# Fitting an antibody to the acetylase RimI

A tryptophan, with its broad, flat ring, sits on a helix of our target, the ribosomal protein S18 acetylase RimI from Actinomycetes. Several acidic side chains lie nearby. What should an antibody Fv offer such a surface?

Target sequence: MTVTVGTAGLWEAEQLADVAAVTFPLACPPGSTRESIDAFVAEVLSHERFGEYLSDPGRTILAAREDDSVVGYAMLIHGDPADQAIAAAVTHSPTMELSKLYVLPGHHGGHVARELMAAVLDHASTTGCAGVWLGVNQENVRAQRFYAKNGFEVVGTKTFTVGTEVHDDFVMERAV

Starting binder: VH: QVQLQQSGPELVRPGASVKMSCKASGYTYINPIYHWVKQRPGQALEWIGMINGYFGKTTLNQKFRGKATLNVDKSSNTAYMQLSSLTSEDSAVYYCARASGDSIYWGQGTTLTVSS VL: DIQMTQSPASLSASVGETVTITCRASENIKRLLTWYQQKQGKSPQLLVYNADNLEEGVPSRFSGSGSGTQFSLKINSLQPEDFGGYFCQHLRTRSYTFGGGTKLEVK

Co-folded model of the target and the binder:
């Protein structure tokens, strides 16, 4: 089966929200409460919010598709970081944030995740960015290894809030 | 480009059911969802619902629950809508539509006439 | 459900005139507003997506504007082929509600 990656359009909000509702809880650390996860999904990863993200010229969503069905996605946020601590940590400018990268578990994520990452890096290069940065939970060793394998290095730290829970992230960056 | 071919016109009696089809063809699709829309003569468009052509997941406008049933045959790339308990209020043109990127493409419409 | 109030319901104008059609949403729909043209007896055709992006092949005399709850479609220098129906639709929620439509007729 061929996986293709391309820009998601305005009519894909429901599909993306469905994928996000499945994938986000699986990426949360074991200490996360179900209540906090559900609140984040409802408030940040809903149909309504994905419509907003898709319509935002400051964002690009790349969708990985198998037989025209979305099986993974990546969200890119254009521009330099607004947070001063993150801005101080990242070293490449212009830059782009890889805000989300998720793959459905039933689609054997190594291949799909690799195709999504390739598309992310290609998009950043094509739009004239010097680098890409991301945040990853400090307890998520598997994700950290994936990003390290793709050339990302730790350059700082930040926090990330899910509901009422505050998590510690590494800030990782690579050149493009 | 996506092409949507809808089934031909239907003339039916009140109380009956009708099933109409929407077959997609053409270049590579990136959005498997079929939308269905109703338009009575001289009136506004009404969104009926949508069905995912890959999974068959449906979402219906509350107004059409119990009236419309959406189905898909993935192997033939064809979506179906059944309308039940027909009345004269169901006489309309029914469109299917399918998106690619930020654009949406419409079928030619199926005219349904419900007449005694 | 989000309601879409489109005005005017009908409009008479001459070739060469500039007209504006409006849609008001009952709730903030950001920029998730689509405009269609529909000729009599034909299916709708996409004109504008995301409030102000012109669909490929649509003449530049068409333009969309607005955000939040107030949106406009402007047609500069009307041509004979521009007479017909116009509809807005929001994509904000799963209701995908259409406006009531505007019939643009030759004066």
């Amino acid at each position: 089966m061929t996986v293709t990656v391309g820009t998601a359009g305005l009519w894909e909000a429901e599909q993306l929200a469905d994928v996000a509702a499945v994938t986000f809880p699986l990426a949360c650390p074991p200490g996360s409460t179900r209540e906090s996860i559900d609140a984040f999904v409802a408030e940040v990863l809903s149909h309504e919010r994905f419509g907003e993200y898709l319509s935002d010229p400051g964002r690009t969503i790349l969708a990985a598709r198998e037989d025209d069905s979305v099986v993974g996605y990546a969200m890119l946020i254009h521009g330099d970081p607004a947070d001063q601590a993150i801005a101080a940590a990242v070293t490449h400018s212009p830059t782009m944030e890889l805000s989300k990268l998720y793959v459905l578990p039933g689609h054997h994520g190594g291949h799909v995740a690799r195709e999504l990452m390739a598309a992310v890096l290609d998009h950043a290069s094509t739009t004239g960015c010097a680098g890409v940065w991301l945040g990853v939970n400090q307890e998520n060793v598997r994700a950290q290894r994936f990003y390290a394998k793709n050339g990302f290095e730790v350059v700082g730290t930040k926090t990330f809030t899910v509901g009422t829970e505050v998590h510690d992230d590494f800030v990782m960056e690579r050149a493009v | 480009q996506v092409q949507l071919q809808q089934s031909g016109p239907e003339l039916v009696r009140p109380g009956a059911s009708v099933k109409m089809s929407c077959k997609a063809s053409g270049y590579t699709y990136i959005n498997p969802i079929y939308h269905w829309v109703k338009q009575r003569p001289g009136q506004a468009l009404e969104w009926i619902g949508m069905i995912n052509g890959y999974f068959g997941k449906t979402t219906l406008n509350q107004k059409f629950r119990g009236k419309a049933t959406l189905n898909v045959d993935k192997s033939s790339n064809t979506a179906y809508m059944q309308l039940s308990s027909l009345t004269s209020e169901d006489s309309a043109v029914y469109y299917c539509a399918r998106a690619s990127g930020d654009s949406i493409y419409w079928g030619q419409g199926t005219t349904l006439t419900v007449s005694s | 459900d989000i309601q879409m109030t489109q005005s005017p319901a009908s409009l008479s104008a001459s070739v060469g005139e500039t007209v504006t059609i409006t849609c008001r949403a009952s709730e903030n729909i950001k920029r998730l507003l689509t405009w269609y043209q529909q000729k009599q007896g034909k299916s709708p055709q996409l004109l504008v997506y995301n409030a102000d992006n012109l669909e490929e092949g649509v003449p530049s005399r068409f333009s969309g504007s607005g955000s939040g709850t107030q949106f406009s479609l402007k047609i500069n220098s009307l041509q004979p082929e521009d007479f017909g129906g116009y509809f807005c639709q929001h994509l904000r929620t799963r209701s995908y509600t259409f406006g009531g439509g505007t019939k643009l007729e030759v004066k």

All structures and binding changes here come from computer prediction, not from the lab. Binder residues carry HC (heavy chain) or LC (light chain), and unprefixed residues belong to the target. Numbering runs sequentially along each chain rather than following an antibody scheme. Each round mutates the running best, which begins as the starting binder.

## Round 1

What do HC Ile33Leu, LC Tyr49Phe, LC Leu91Lys and LC Thr93Ala do to binding?

Result: They are predicted to weaken it sharply, so the starting binder stays.

Originally, HC Ile33 rests on Gln15, framework residue LC Tyr49 on Leu10, LC Leu91 on Leu10 and Trp11, and LC Thr93 on Glu48. The mutant has no reliable placement on the target. Putting lysine's charge against a greasy patch is a plausible cause, but the mutations cannot be judged separately.

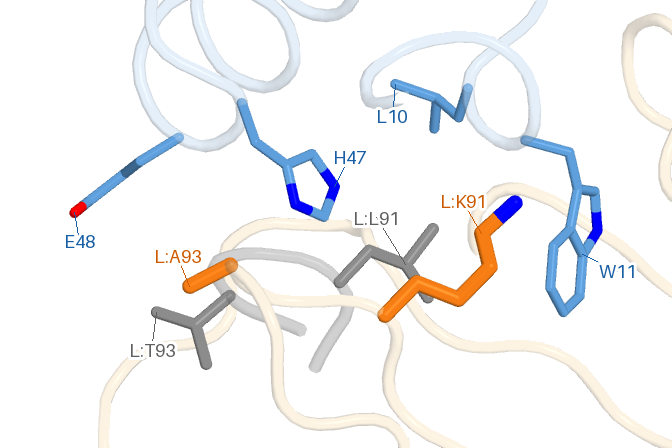
LC Leu91Lys and LC Thr93Ala near Leu10, Trp11, His47 and Glu48, with old side chains gray, new ones orange and target residues blue. These views use one predicted model apiece and draw its polar contacts as dashes; some don't hold up in repeat predictions, and the text doesn't count them.

## Round 2

Do LC Gln89Met and LC Thr93Leu, both in CDR-L3, raise binding?

Result: They don't; predicted binding falls steeply, and both are dropped.

LC Gln89 only grazes Trp11, while LC Thr93 lies against Glu48. Both polar side chains become hydrophobic, and the resulting complex is too uncertain to read. Leucine may suit an acidic neighbor poorly, or the loop may change shape.

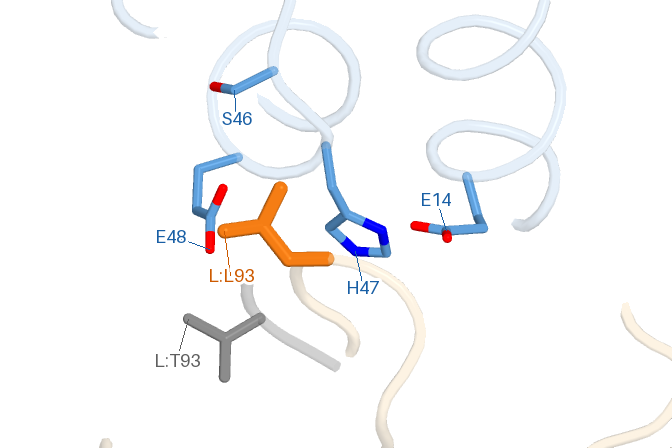
LC Thr93Leu, overlaid on the earlier design's pose, near Glu14, Ser46, His47 and Glu48.

## Round 3

What is your verdict on HC Tyr54Arg with LC Arg92Tyr: tighter, looser or the same?

Result: Tighter, in the prediction. This pair enters the running best.

In CDR-H2, HC Tyr54 packs against Asp67 and Ser69; arginine instead hydrogen-bonds to Ser69 and brings positive charge toward an acidic loop. LC Arg92 gives up a salt bridge with Glu52 and a hydrogen bond to the Glu48 backbone. Its replacement packs on both glutamates, hydrogen-bonds to Glu52 and bonds through its backbone to His47.

Nearby, LC Lys30 picks up a salt bridge with Glu52 and LC Tyr96 a hydrogen bond to His47, while HC Ile30 leaves Arg65. The richer network may explain the gain, though neither mutation earns sole credit.

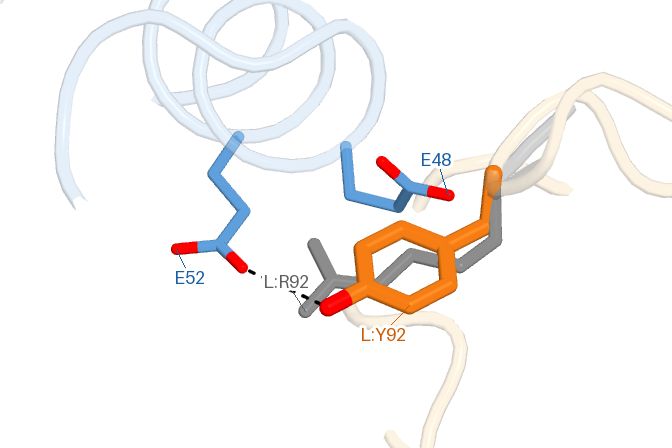
LC Arg92Tyr beside Glu48 and Glu52.

## Round 4

Do HC Ser103Tyr and LC Tyr96Arg make this a weaker binder?

Result: Yes, much weaker by prediction, so neither is kept.

HC Ser103, in CDR-H3, merely brushes Trp11. LC Tyr96 packs against Trp11 and His47 and hydrogen-bonds to the histidine. No dependable complex emerges afterward. Arginine may be a poor substitute among these rings, or the added bulk at HC 103 may crowd them.

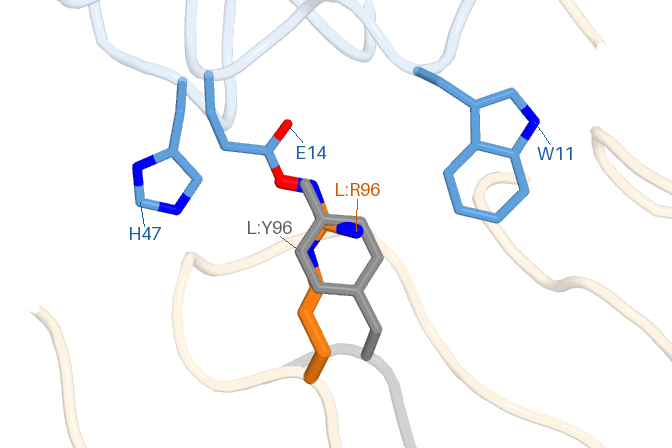
LC Tyr96Arg near Trp11, Glu14 and His47.

## Round 5

True or false: compared with the running best, HC Ile30Leu, HC Asn31Ser, LC Arg94Thr and LC Tyr96Phe change binding very little.

Result: False; modelled binding deteriorates, and the set is discarded.

LC Thr94 still touches His47 but loses arginine's salt bridge with Glu14. LC Phe96 keeps the ring packing but has no hydroxyl to bond with His47, and LC Tyr92 loses its backbone bond there too. HC Ser31 holds Gln15 but releases the Trp11 backbone, while HC 30 stays marginal. Together, this suggests that packing alone does not replace the polar links.

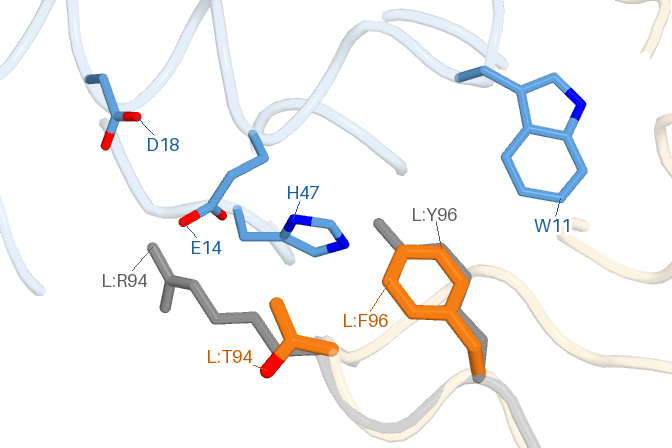
LC Arg94Thr and LC Tyr96Phe near Trp11, Glu14, Asp18 and His47.

## Round 6

Do LC Leu32Thr, LC Tyr49Phe, LC Leu91Arg and LC Tyr96Phe leave the target bound more firmly?

Result: No, far less firmly according to the model. The running best stands.

LC Leu32 normally covers Gly51 and Ser55, LC Tyr49 meets Leu10, and LC Leu91 and LC Tyr96 both touch Trp11. The mutant cannot be positioned with confidence. As in round 1, a charge at LC 91 is suspect, but both rounds also remove the LC Tyr49 hydroxyl.

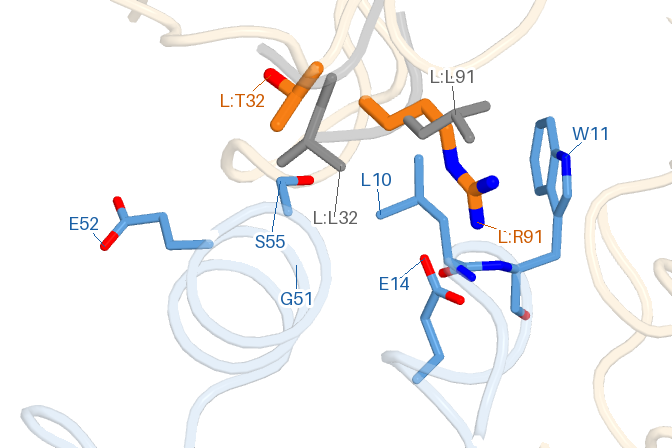
LC Leu91Arg and LC Leu32Thr near Leu10, Trp11, Glu14, Gly51, Glu52 and Ser55.

## Round 7

What happens to binding with HC Asn31Trp, HC Ile33His, HC His35Ile and HC Thr59Lys?

Result: It is expected to weaken greatly, and nothing carries forward.

HC Trp31 keeps the bond to the Trp11 backbone and adds packing, but loses the bond to Gln15. HC 33 shifts from Glu14 to Gln15, and HC 35 still touches Trp11. HC Lys59 forms a salt bridge with Glu14, yet HC Lys57 loses its own, as does LC Lys30 with Glu52. The new charge pair seems only to displace an old one, though the contacts hardly explain so large a fall.

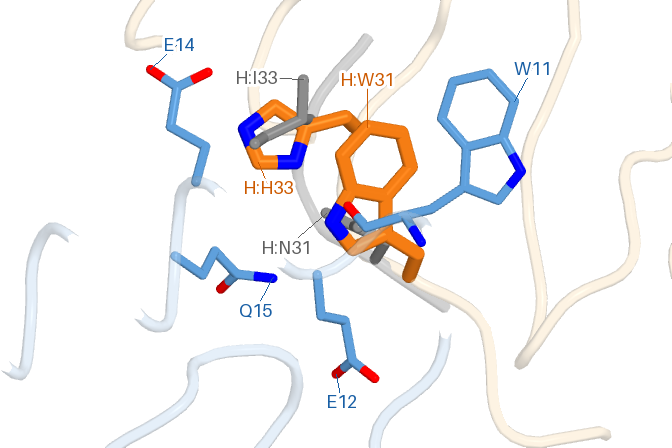
HC Asn31Trp and HC Ile33His near Trp11, Glu12, Glu14 and Gln15.

## Round 8

Would you say HC Asn52Gln and HC Gly101His raise binding?

Result: They don't; computed binding drops a long way, so both are set aside.

HC Asn52 sits just within reach of Gln15, and HC Gly101 skims Gly9, Leu10 and Trp11. Both side chains grow, and the model finds no convincing arrangement. Such faint original contacts leave the cause unclear.

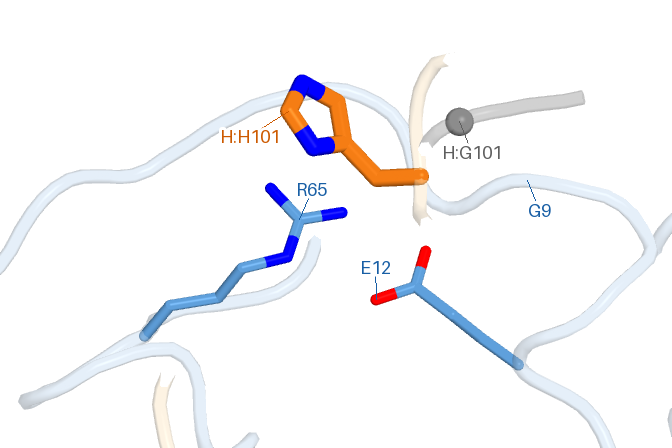
HC Gly101His, superimposed on the earlier design's pose, near Gly9, Glu12 and Arg65.

## Round 9

Tighter, looser or the same: how do you judge HC Pro32Ala, HC Gly101Ser, LC Lys30Tyr and LC Arg31Asn?

Result: Predicted binding is tighter, and all four join the running best.

HC Ser101 hydrogen-bonds to the backbones of Thr7 and Gly9 and pairs backbone to backbone with Trp11. HC 32 moves from Gln15 to Asp68, perhaps because removing proline frees CDR-H1. In that loop, HC Tyr27 reaches Asp67, HC Tyr29 reaches Met1, and HC Asn31 trades its Trp11 and Gln15 bonds for a backbone bond to Ser69.

In CDR-L1, LC Tyr30 packs on Glu52 without lysine's salt bridge. LC Asn31 settles against Ser55, whose backbone loses its bond to LC Asn50. The wider footprint may outweigh the losses, but credit belongs to the group.

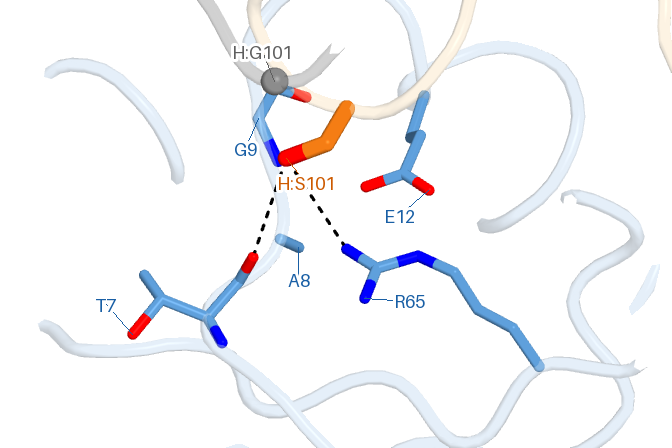
HC Gly101Ser near Thr7, Ala8, Gly9, Glu12 and Arg65.

## Round 10

Is the binder weaker with HC Ser101Gly and HC Asp102Asn?

Result: No, modelled binding is essentially unchanged. The running best stays.

Glycine loses the bonds to Thr7 and Gly9, but its backbone still holds Trp11 and now bonds to Glu12. HC Asn102 packs on Leu10 and bonds to its backbone just as aspartate does. Apparently neither the serine hydroxyl nor the negative charge is essential.

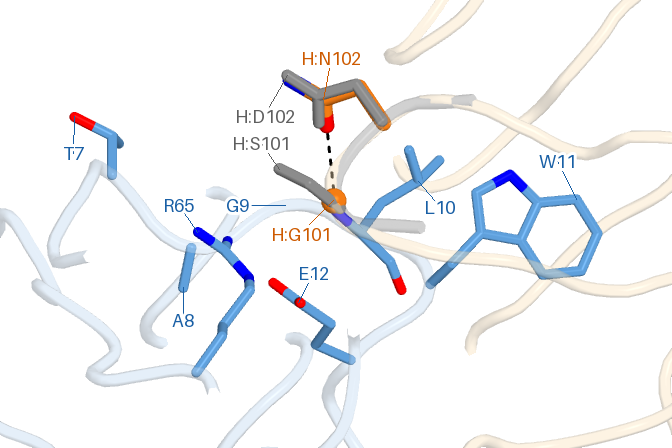
HC Ser101Gly and HC Asp102Asn beside the Thr7 to Glu12 stretch and Arg65.

## Round 11

True or false: HC Lys57Ala, LC Tyr30Glu, LC Leu32Pro and LC Asn50Arg make little difference to binding.

Result: False; the prediction worsens, and these mutations are left behind.

Alanine at HC 57 forfeits the salt bridges with Glu14 and Asp18. LC Glu30 places a like charge against Glu52. LC Pro32 leaves Gly51 and Ser55 for Leu10, which LC 50 now scarcely reaches. CDR-H1 also loses packing on Met1, Asp67 and Asp68. Despite some new contacts elsewhere, poorer charge matching is a reasonable explanation.

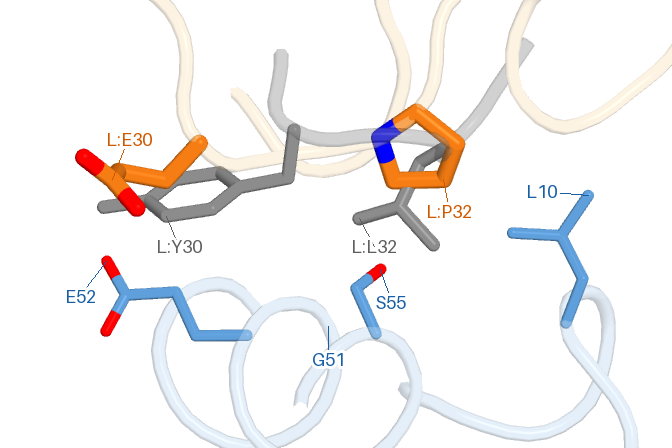
LC Leu32Pro and LC Tyr30Glu near Leu10, Gly51, Glu52 and Ser55.

## Round 12

Is the target held more firmly after HC Ser100Thr and HC Ile104Pro?

Result: No, about as firmly in the model, so the pair is not adopted.

HC Thr100 loses serine's hydrogen bond to Asp68, while HC Pro104 preserves isoleucine's packing on Trp11. The loop's bonds to Thr7, Gly9 and Leu10 vanish, and HC Asp102 gains a backbone bond to Trp11. CDR-H3 seems able to rearrange its hydrogen bonds at little cost.

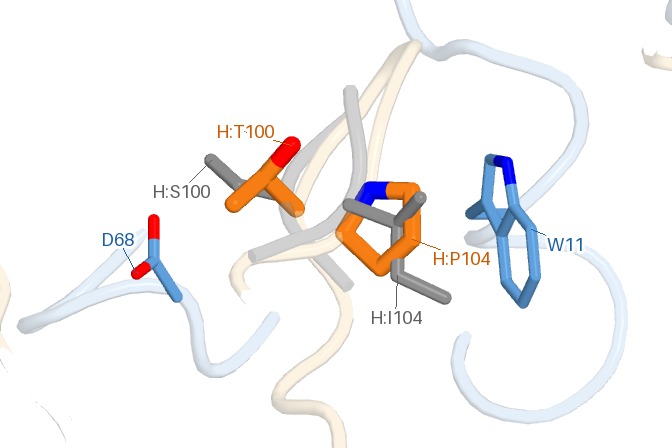
HC Ser100Thr and HC Ile104Pro with Trp11 and Asp68.

## Round 13

What do HC Ser101Gly and LC Tyr96Trp do to binding?

Result: They weaken predicted binding severely and are not retained.

Glycine makes the same backbone bonds as in round 10. LC Trp96 still packs on Trp11 but loses both the packing and the hydrogen bond with His47, and CDR-H1 loses packing on Met1, Asp67 and Asp68. Since the glycine was tolerated earlier, suspicion falls on the larger ring at LC 96.

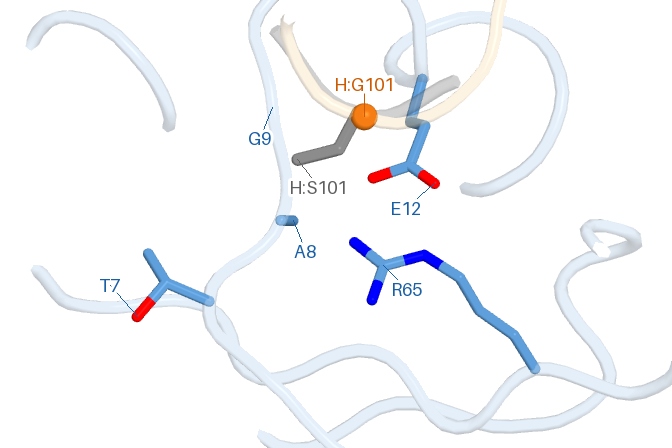
HC Ser101Gly with Thr7, Ala8, Gly9, Glu12 and Arg65.

## Round 14

Do HC Met50His and HC Ser101Tyr raise binding?

Result: They don't; computed binding is flat, and the running best remains.

HC His50 rests on Glu14 as methionine does. HC Tyr101 exchanges serine's hydrogen bonds for packing on Glu12 and Arg65. Trp11 loses HC His35 but gains LC Leu46 and LC Tyr49, while bonds to Ser69 and Asp67 disappear. These trades appear to balance. Because tyrosine fits here, bulk at HC 101 is an unconvincing explanation for round 8.

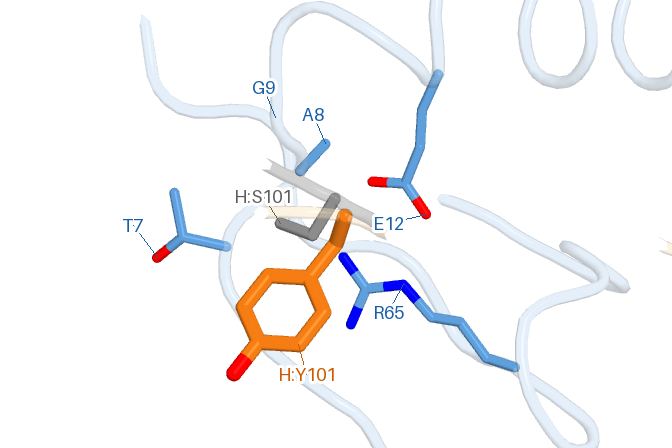
HC Ser101Tyr near Thr7, Ala8, Gly9, Glu12 and Arg65.

## Round 15

How do you rate HC Arg98Lys, HC Ser101Arg, HC Ser103Gly and LC Tyr92Arg: tighter, looser or the same?

Result: About the same, by prediction, so none is taken up.

HC Lys98 keeps the salt bridge with Asp68 but drops the bond to the Asp67 backbone. HC Arg101 bonds to Thr7, Leu10 and Trp11 and packs more widely, though it approaches the like-charged Arg65. HC 103 remains peripheral. LC Arg92 keeps Glu48 but lets go of His47 and Glu52, while LC Asn31 gains a bond to Ser55. Gains probably offset losses, and tyrosine at LC 92 looks replaceable in this company.

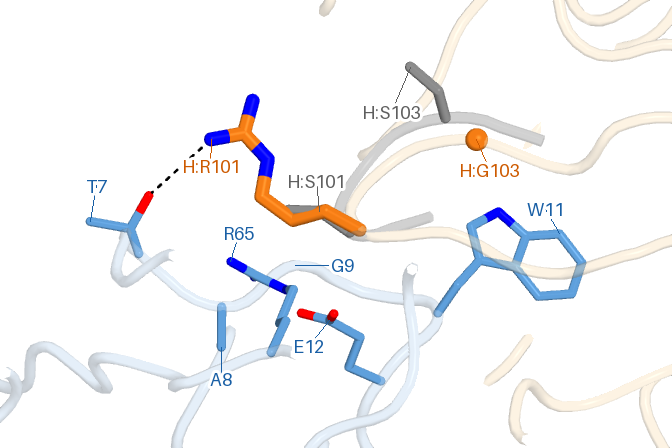
HC Ser101Arg and HC Ser103Gly near Thr7, Ala8, Gly9, Trp11, Glu12 and Arg65.

## Round 16

Do HC Tyr29Ser and HC Asn31Thr weaken the binder?

Result: No, expected binding holds steady. The running best is kept.

HC Ser29 gives up tyrosine's packing on Met1 and only brushes Asp67, suggesting that the Met1 contact adds little. HC Thr31 retains the bond to Ser69, which uses the binder's backbone and so can survive a change of side chain.

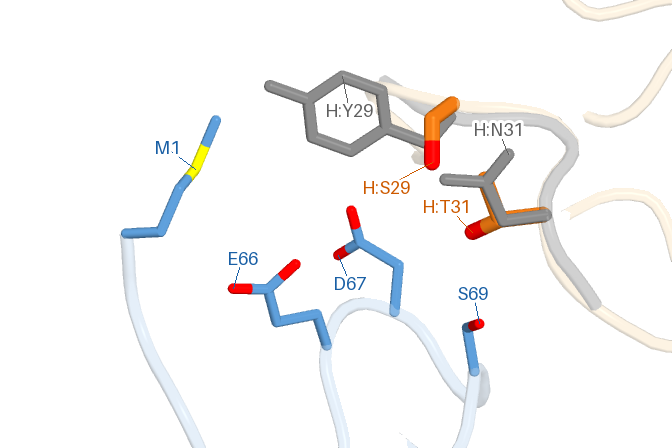
HC Asn31Thr and HC Tyr29Ser near Met1, Glu66, Asp67 and Ser69.

## The final design

The overall best comes from round 9. It carries HC Pro32Ala, HC Tyr54Arg, HC Gly101Ser, LC Lys30Tyr, LC Arg31Asn and LC Arg92Tyr. It is predicted to bind far better than the starting binder, with a confidently modelled interface.

Final sequence: VH: QVQLQQSGPELVRPGASVKMSCKASGYTYINAIYHWVKQRPGQALEWIGMINGRFGKTTLNQKFRGKATLNVDKSSNTAYMQLSSLTSEDSAVYYCARASSDSIYWGQGTTLTVSS VL: DIQMTQSPASLSASVGETVTITCRASENIYNLLTWYQQKQGKSPQLLVYNADNLEEGVPSRFSGSGSGTQFSLKINSLQPEDFGGYFCQHLYTRSYTFGGGTKLEVK

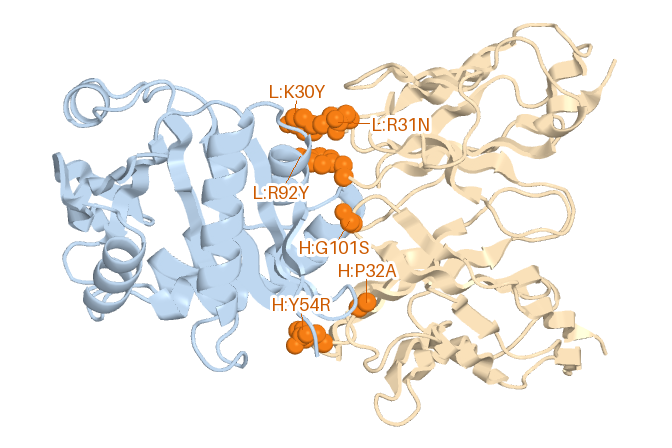
The whole final complex, with the target pale blue, the binder pale orange and side chains that differ from the start shown as orange spheres.

## What this target wants

Mutations came in groups, so preferences at individual positions are inferences. The predictions favor a largely uncharged cradle for Leu10 and Trp11, including LC Tyr49, LC Leu91, HC Ala99 and HC Ile104. Tyrosine at LC 96 stands out because it packs on Trp11 while hydrogen-bonding to His47. Every design that replaces it fares worse.

Around that center, the predictions favor positive side chains facing acids: HC Lys57 at Glu14 and Asp18, LC Arg94 at Glu14, HC Arg54 at Glu66, and arginine or lysine at HC 98 for Asp68. Tyrosines at LC 30 and LC 92 suit Glu52, and LC Leu32 covers Gly51 and Ser55. HC 101 is permissive, accepting glycine, serine, tyrosine or arginine in the combinations tried.

The predictions argue against charge at LC 91, an acid facing Glu52, and removing the salt bridges to Glu14. They also counsel caution in replacing LC Leu32 or LC Thr93.